Mutating a minibinder against a Demosthenesvirus RusA-like resolvase

The chemical problem at this site on the RusA-like resolvase from Demosthenesvirus is how to cover an uneven hydrophobic surface with charged groups around its rim. A helix and the neighboring strands present aliphatic and aromatic side chains, and a binder has to shield them without stranding polar groups away from water. All structures and effects described here come from computer prediction, and none is measured.

Target sequence: MTATYRVWGIGLNPEPWAMGKPTMIFNPKTKKYWPKYSPNKTLKAYQDAVRAELQARDVQVEPGMYRLRFTFSRQLEIAVNRTSTSTSHVADTTNMQKATEDALQGVAIGNDRDVIDVGGRLAGPQMVSTVPYVIIEVWSQLETYELDPPLGDPAQEELKRVFQEFLQPEIIDNTWEP

Starting minibinder, 65 residues: DTLRFRGSSPASIPLLIALVEHAAESSGSLDAAFDVLRAAVEEADDPERRRLGRRAVEEIRRRVR

The two are predicted to dock like this:
Amino acid sequence: MTATYRVWGIGLNPEPWAMGKPTMIFNPKTKKYWPKYSPNKTLKAYQDAVRAELQARDVQVEPGMYRLRFTFSRQLEIAVNRTSTSTSHVADTTNMQKATEDALQGVAIGNDRDVIDVGGRLAGPQMVSTVPYVIIEVWSQLETYELDPPLGDPAQEELKRVFQEFLQPEIIDNTWEP
Amino acid sequence: DTLRFRGSSPASIPLLIALVEHAAESSGSLDAAFDVLRAAVEEADDPERRRLGRRAVEEIRRRVR
Repeated sequence: MTATYRVWGIGLNPEPWAMGKPTMIFNPKTKKYWPKYSPNKTLKAYQDAVRAELQARDVQVEPGMYRLRFTFSRQLEIAVNRTSTSTSHVADTTNMQKATEDALQGVAIGNDRDVIDVGGRLAGPQMVSTVPYVIIEVWSQLETYELDPPLGDPAQEELKRVFQEFLQPEIIDNTWEP
Repeated sequence: DTLRFRGSSPASIPLLIALVEHAAESSGSLDAAFDVLRAAVEEADDPERRRLGRRAVEEIRRRVR
């Protein structure tokens, strides 16, 4: 098969890519400060959760070139003390796209060098949602052919899978009291 | 009542609405997407799950229209 299309709906809160915070470290030999960057823990947790979710679904790396599309519903709470009126803190689609694409590498796609088309969008008109999720679409092809529709329509298959999950009984985590 | 989500992918009505729209876009038929949902309702053996499923389909239909 020369081309495939795969769709995943994941109930995770997407996080944008960000460089870690610098800490100035004194070098006693040079008597100078220089920056060291610590990891962004929230970003790492999101990316690890995406990887774990796809691995639990037995997602495999497919060879070829890739086209990617992301739909983001990001849950944010507006800080009462913020003075900015900019929406840049709420809707960071480019960085959420970067963070999520990075999470796919080695899990659903082979190498991000082979991504020939990528795009992301926000799920709603307000850019802020109370219910977080991400939808990931991956087209994989060995050559630059027109994309053929896959047999059985993967978007319908994912809809059914998620709906069947919705219908299953939930076991709410219990706070066990001695 | 505080909204609480599990760390891995709990299904939700908003996610299902988004997936219905994706499926309709892919197939060219919104009715086909709802047929998938209705078939899944009928596959449930439990009358309570079928009732929940019918209510969910109605809610999704109302919000997608």

The binder's first helix lies across the target's helix and strands, with its second and third helices adding contacts alongside. Each mutant is built on and compared with the current lead, meaning the best design so far, initially the starting sequence.

L16E+S27N changes the binder's first helix. L16 sits against target V162, F163 and F166, while S27 only grazes target D153 and Q156. With these mutations, the binder is predicted to hold the target far more loosely, and the lead stays. No reliable bound pose emerges. The likely cause is the cost of burying a carboxylate among hydrophobic side chains, although S27N is not tested separately.

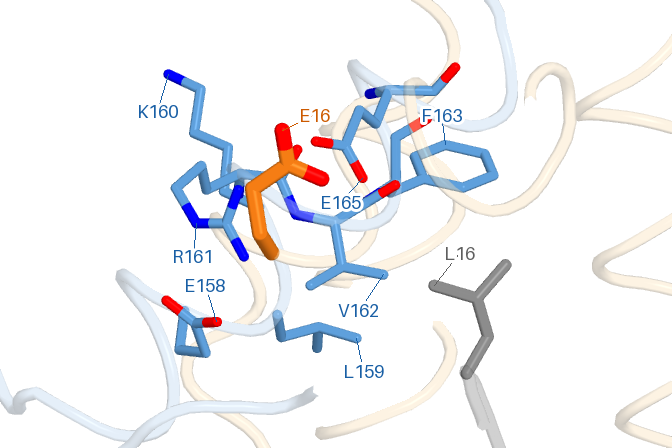
Binder L16E is overlaid on the earlier pose, with the old side chain gray, the new one orange and target residues, including V162 and F163, blue. These views use one predicted model apiece and draw its polar contacts as dashes; only those that persist from model to model count as bonds in the text.

In L15Y+A33R, the original leucine contacts target G9, Y133, I135 and V162, and the second-helix alanine lies at the fringe of target Q156 and L159. The prediction makes this binder much less potent than the current lead, so neither mutation is kept. It cannot be placed confidently on the target. Both replacements add bulk and polarity, so crowding at either position is plausible.

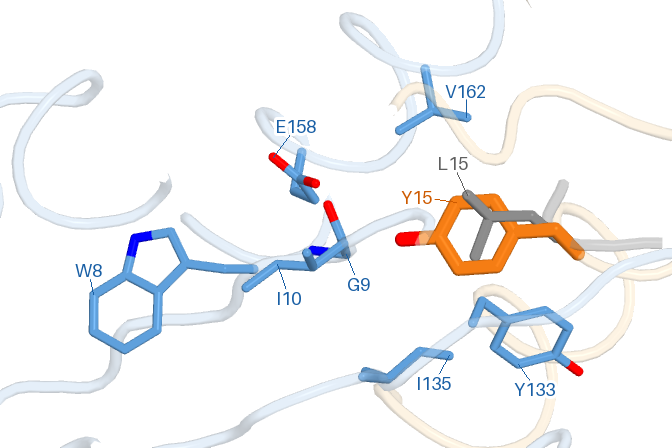
Binder L15Y is shown with target G9, I10, Y133, I135 and V162.

A23F+R49W replaces a first-helix alanine facing target A155 and Q156, and a third-helix arginine that hydrogen bonds to the backbone of target L167 and touches P169. This variant is computed to bind far worse and is dropped. Binder F23 keeps the same neighbors, and W49 lies against target L167, Q168 and P169 without the hydrogen bond. Binder H22 also loses target E137, among other changes. The missing bond could be responsible, or the phenyl ring could be wedging the helices apart.

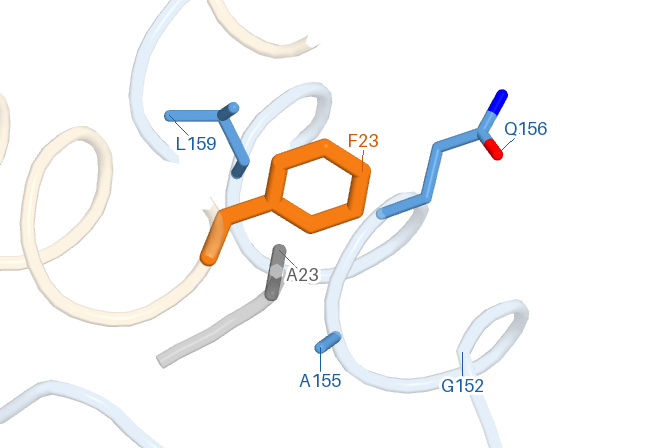
Binder A23F is shown beside target G152, A155, Q156 and L159.

F5L+V20Y alters F5 in the binder's N-terminal loop, which has no consistent target contact here, and V20 in the first helix, which touches target L159. Modelled binding is much looser, leaving the lead unchanged. With no trustworthy pose to inspect, my guess is that tyrosine overfills the space valine occupies, though the loop may also need its phenylalanine.

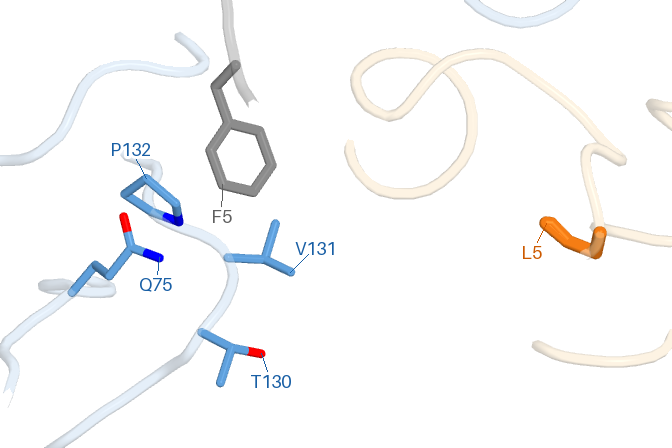
Binder F5L is overlaid on the earlier pose near target Q75, T130, V131 and P132.

F5R+G53E pairs that loop position with a third-helix glycine that just reaches target F163 and L167. These mutations are expected to leave the binder far less potent, and both are discarded. The complex has no dependable arrangement. Glycine allows a very close approach, so glutamate may force both volume and charge against a nonpolar surface. Losing F5 is again an alternative explanation.

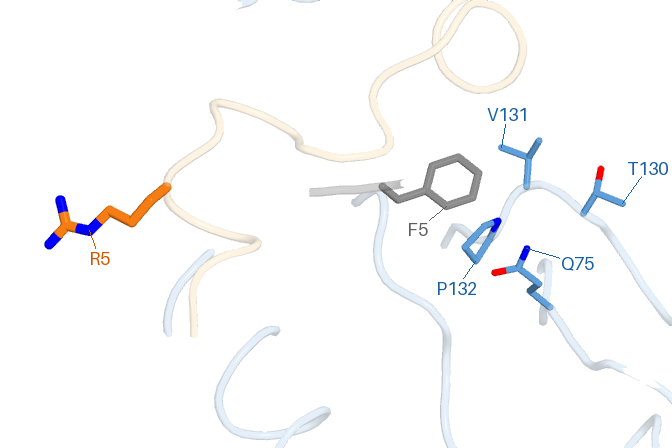
Binder F5R is superposed on the earlier pose with target Q75, T130, V131 and P132.

L16F+L37A enlarges the leucine facing target V162, F163 and F166, and trims a second-helix leucine resting on target L159 and F163. The variant is predicted to bind much worse, so the lead stands. No convincing pose is found. Adding volume in one place apparently fails to make up for removing it nearby, perhaps because a flat ring cannot fill the space of a branched chain.

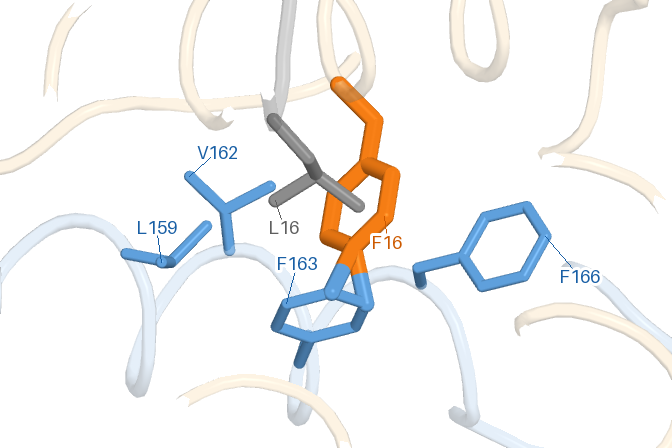
Binder L16F is shown among target L159, V162, F163 and F166.

S8A+L19I removes a loop hydroxyl that brushes target E53 and reshapes a first-helix leucine touching target I135, L159 and V162. Here the computed binding is looser, and the pair is not kept. The pose shifts: binder I19 meets target E158, L159 and V162, while target I135 now contacts binder A18. Isoleucine branches closer to the backbone, which may keep it from spanning the target's helix and strand as leucine does. S8A could contribute too.

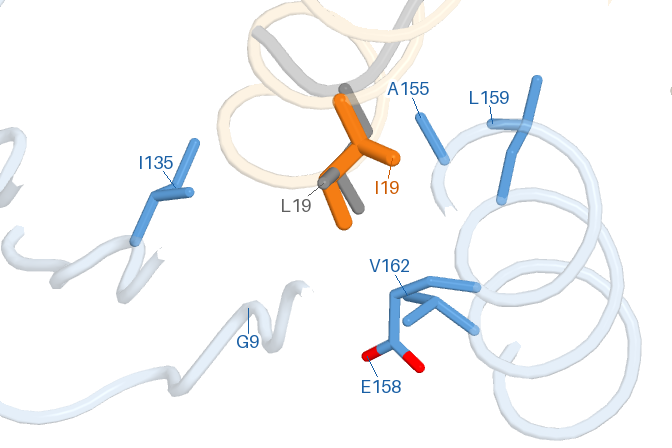
Binder L19I is shown with target I135, E158, L159 and V162.

R4N+L16F changes a loop arginine lying against target D173, along with the leucine beside target V162, F163 and F166. The expected result is a far less potent binder, which does not replace the lead. Its placement is uncertain. L16F has now fared badly with two different partners, which suggests a poor fit for the ring without isolating it.

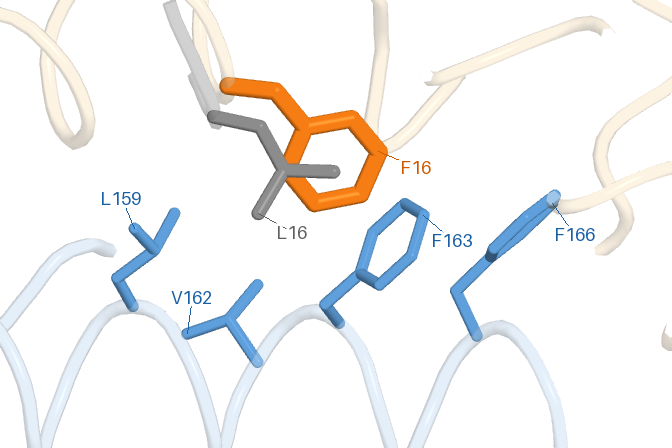
Binder L16F is drawn against target L159, V162, F163 and F166.

In A18T+E43Q, the first-helix alanine touches target Y133, and the second-helix glutamate forms a salt bridge with target K160 and a hydrogen bond to Q164. This variant is modelled to bind about as well as the current lead, which is retained. Binder T18 hydrogen bonds to target Y133 and reaches I135, while binder Q43 only skims its former partners. A gain may be cancelling a loss, or neither change may matter much.

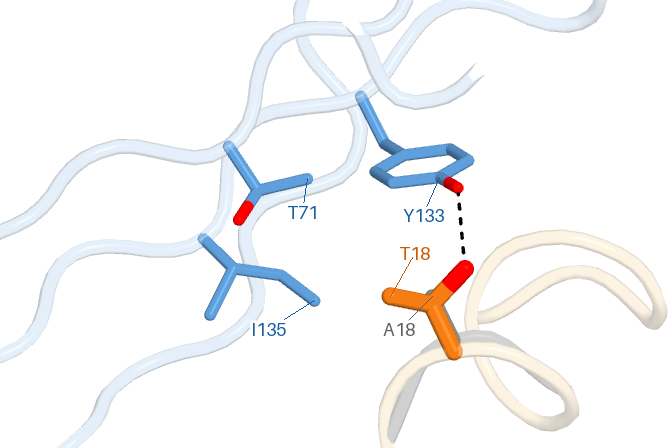
Binder A18T is shown next to target T71, Y133 and I135.

L19Y+E43D replaces the leucine between target I135, L159 and V162 and shortens the glutamate paired with target K160. On this binder, the pair gives much looser predicted binding and is set aside. There is no reliable pose to read. Since the previous mutant tolerates losing the salt bridge, I suspect mainly the large, hydroxyl-bearing ring at position 19.

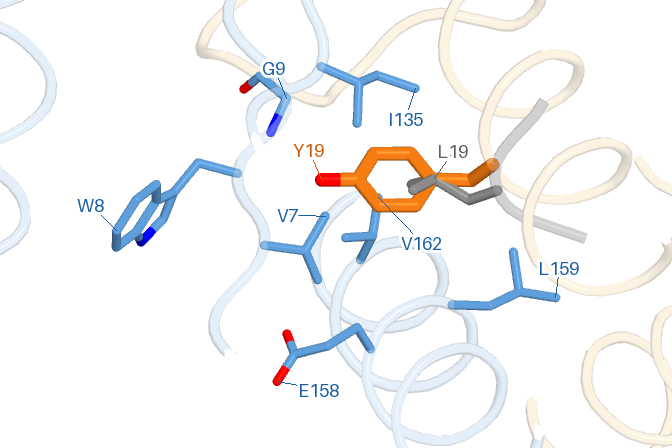
Binder L19Y is shown with target V7, G9, I135, L159 and V162.

P14A+S26R changes both ends of the first helix. P14 rests on target V131, and S26 makes only glancing contact with target Y5, D153 and A155. The mutations are predicted to make the binder more potent, and both enter the new lead. Binder A14 still touches target V131, while R26 hydrogen bonds to target Y5 and forms a salt bridge with E137. Binder E25 also pairs with target R121, although binder L15 loses target I135 and binder D1 approaches the like charge of target D173. Arginine probably helps by reaching polar groups too distant for serine, and alanine may relax the start of the helix. Their shares cannot be separated.

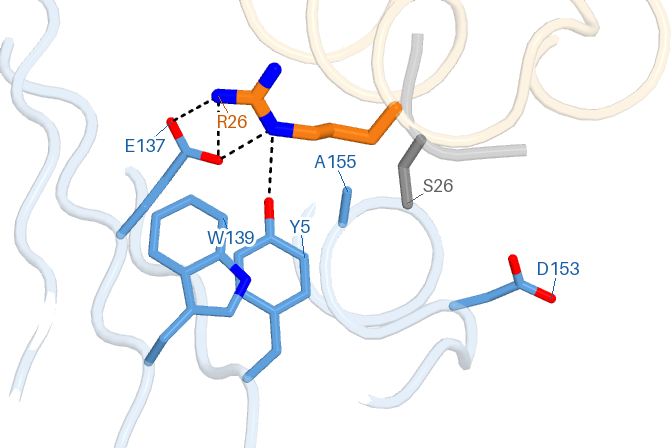
Binder S26R is shown with target Y5, E137, W139, D153 and A155.

A11Q+E43R is built on that lead, where first-helix A11 has no persistent target contact and E43 still pairs with target K160. The variant is computed to bind better and becomes the current lead. Binder Q11 settles against target V131, and further along the helix H22 gains target V7 and R26 gains target L151. Binder R43, however, puts a positive charge near target K160, a contact that does not explain an improvement. Closer seating of the first helix may outweigh the repulsion.

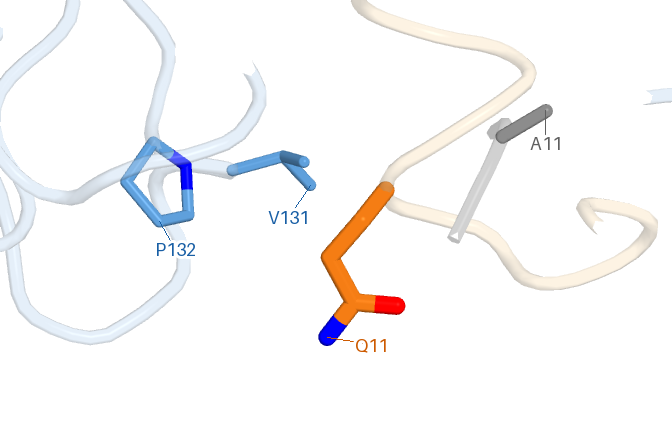
Binder A11Q is shown near target V131 and P132, with the old binder overlaid on the new pose.

S8A+S27L replaces two serines with marginal contacts in the current lead, S8 near target F166 and S27 near target G152 and Q156. The modelled complex is far looser, so both serines stay. Binder L27 engages target Q156 and L159, but binder L19 and V20 lose that same L159, and binder L15 loses target V162. The added leucine may be displacing more valuable central packing. Still, both mutants containing S8A do worse, so that mutation remains a suspect.

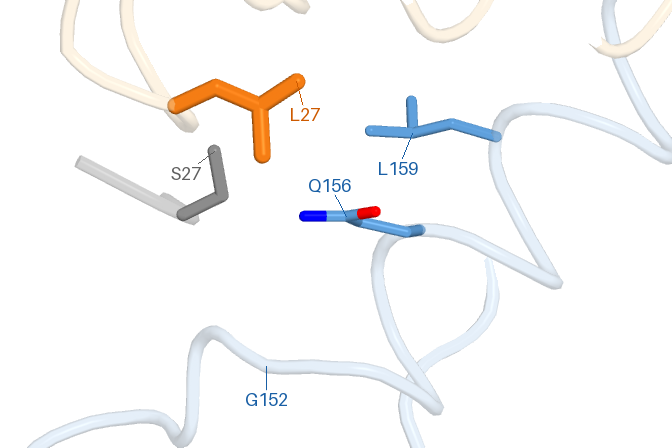
Binder S27L is shown beside target G152, Q156 and L159.

F5R+I13L changes F5, which in this lead lies against target L167, and first-helix I13, which contacts target F166. Predicted potency falls sharply, and the lead is unchanged. Neither new side chain holds a steady contact, and the pose shifts. Binder R4 and R6 lose their backbone hydrogen bonds to target E170 and Q168. Phenylalanine may anchor this strand-like pairing, though the lost packing at position 13 could also move the binder.

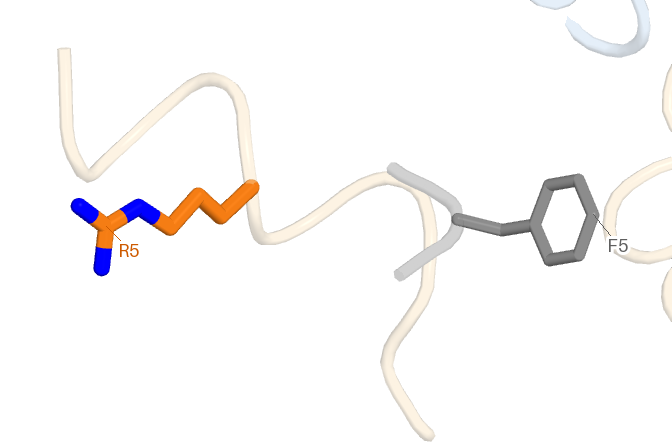
Binder F5R is shown with the old binder overlaid on the new pose and no target residue near enough to draw.

L3Q+I13M swaps a loop leucine touching target P169 and I171 and the isoleucine on target F166. This variant is expected to bind better, and it takes over as lead. Binder Q3 keeps target P169, M13 keeps target F166, and binder G7 gains a backbone hydrogen bond with that phenylalanine. Flexible methionine may fit the ring in a way leucine does not, letting the loop pairing extend, while glutamine may suit a partly exposed position. Neither can be credited alone.

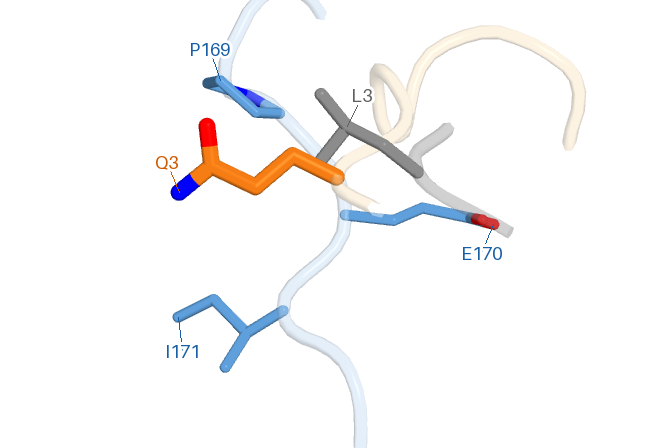
Binder L3Q is shown with target P169, E170 and I171.

Q3L+Q11A restores two starting residues, removing glutamines that contact target P169 and V131, respectively. With this pair, the binder is predicted to bind far more loosely, so the glutamines remain. Binder L3 only brushes target E170, and A11 hardly reaches target V131. Binder H22 also loses target V7, and R26 loses target L151 and A155. One or both glutamines apparently help seat the binder, with effects reaching the far end of the first helix.

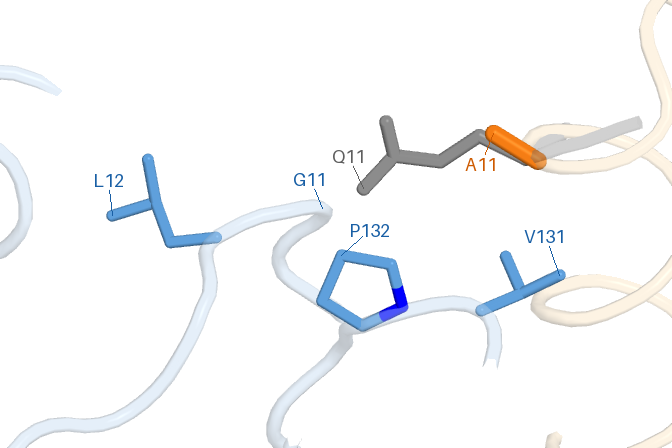
Binder Q11A is shown with target G11, L12, V131 and P132.

The best design overall is L3Q+A11Q+I13M+P14A+S26R+E43R. It has a confidently modelled interface and is predicted to bind far better than the start.

Final sequence: DTQRFRGSSPQSMALLIALVEHAAERSGSLDAAFDVLRAAVERADDPERRRLGRRAVEEIRRRVR

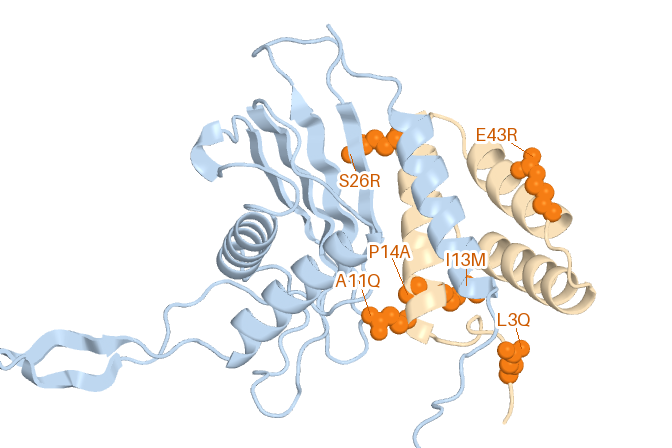
The whole final complex is shown with the target pale blue, the binder pale orange and the side chains that differ from the start as orange spheres.

Because every mutant carries two mutations, preferences at single positions are inferences. The predictions favor a closely fitted aliphatic center, with binder L15, L16, L19, V20 and L37 covering the target patch formed by Y133, I135, L159, V162, F163 and F166. They also favor keeping binder A23, S27, A33 and G53 small.

Around that center, the favored designs have a long cationic side chain at binder position 26 for target Y5 and E137, supported by binder H22 and E25. Binder Q11 and A14 meet target V131, M13 meets target F166, and R49 donates a hydrogen bond to the backbone of target L167. The binder's loop, carrying Q3 and F5, pairs its backbone with the target stretch from F166 to E170. A salt bridge from binder position 43 appears dispensable.

The predictions argue against charges or larger aromatic rings in the aliphatic center, altered branching at binder position 19, replacement of binder F5, and extra bulk at the rim that comes at the expense of central packing.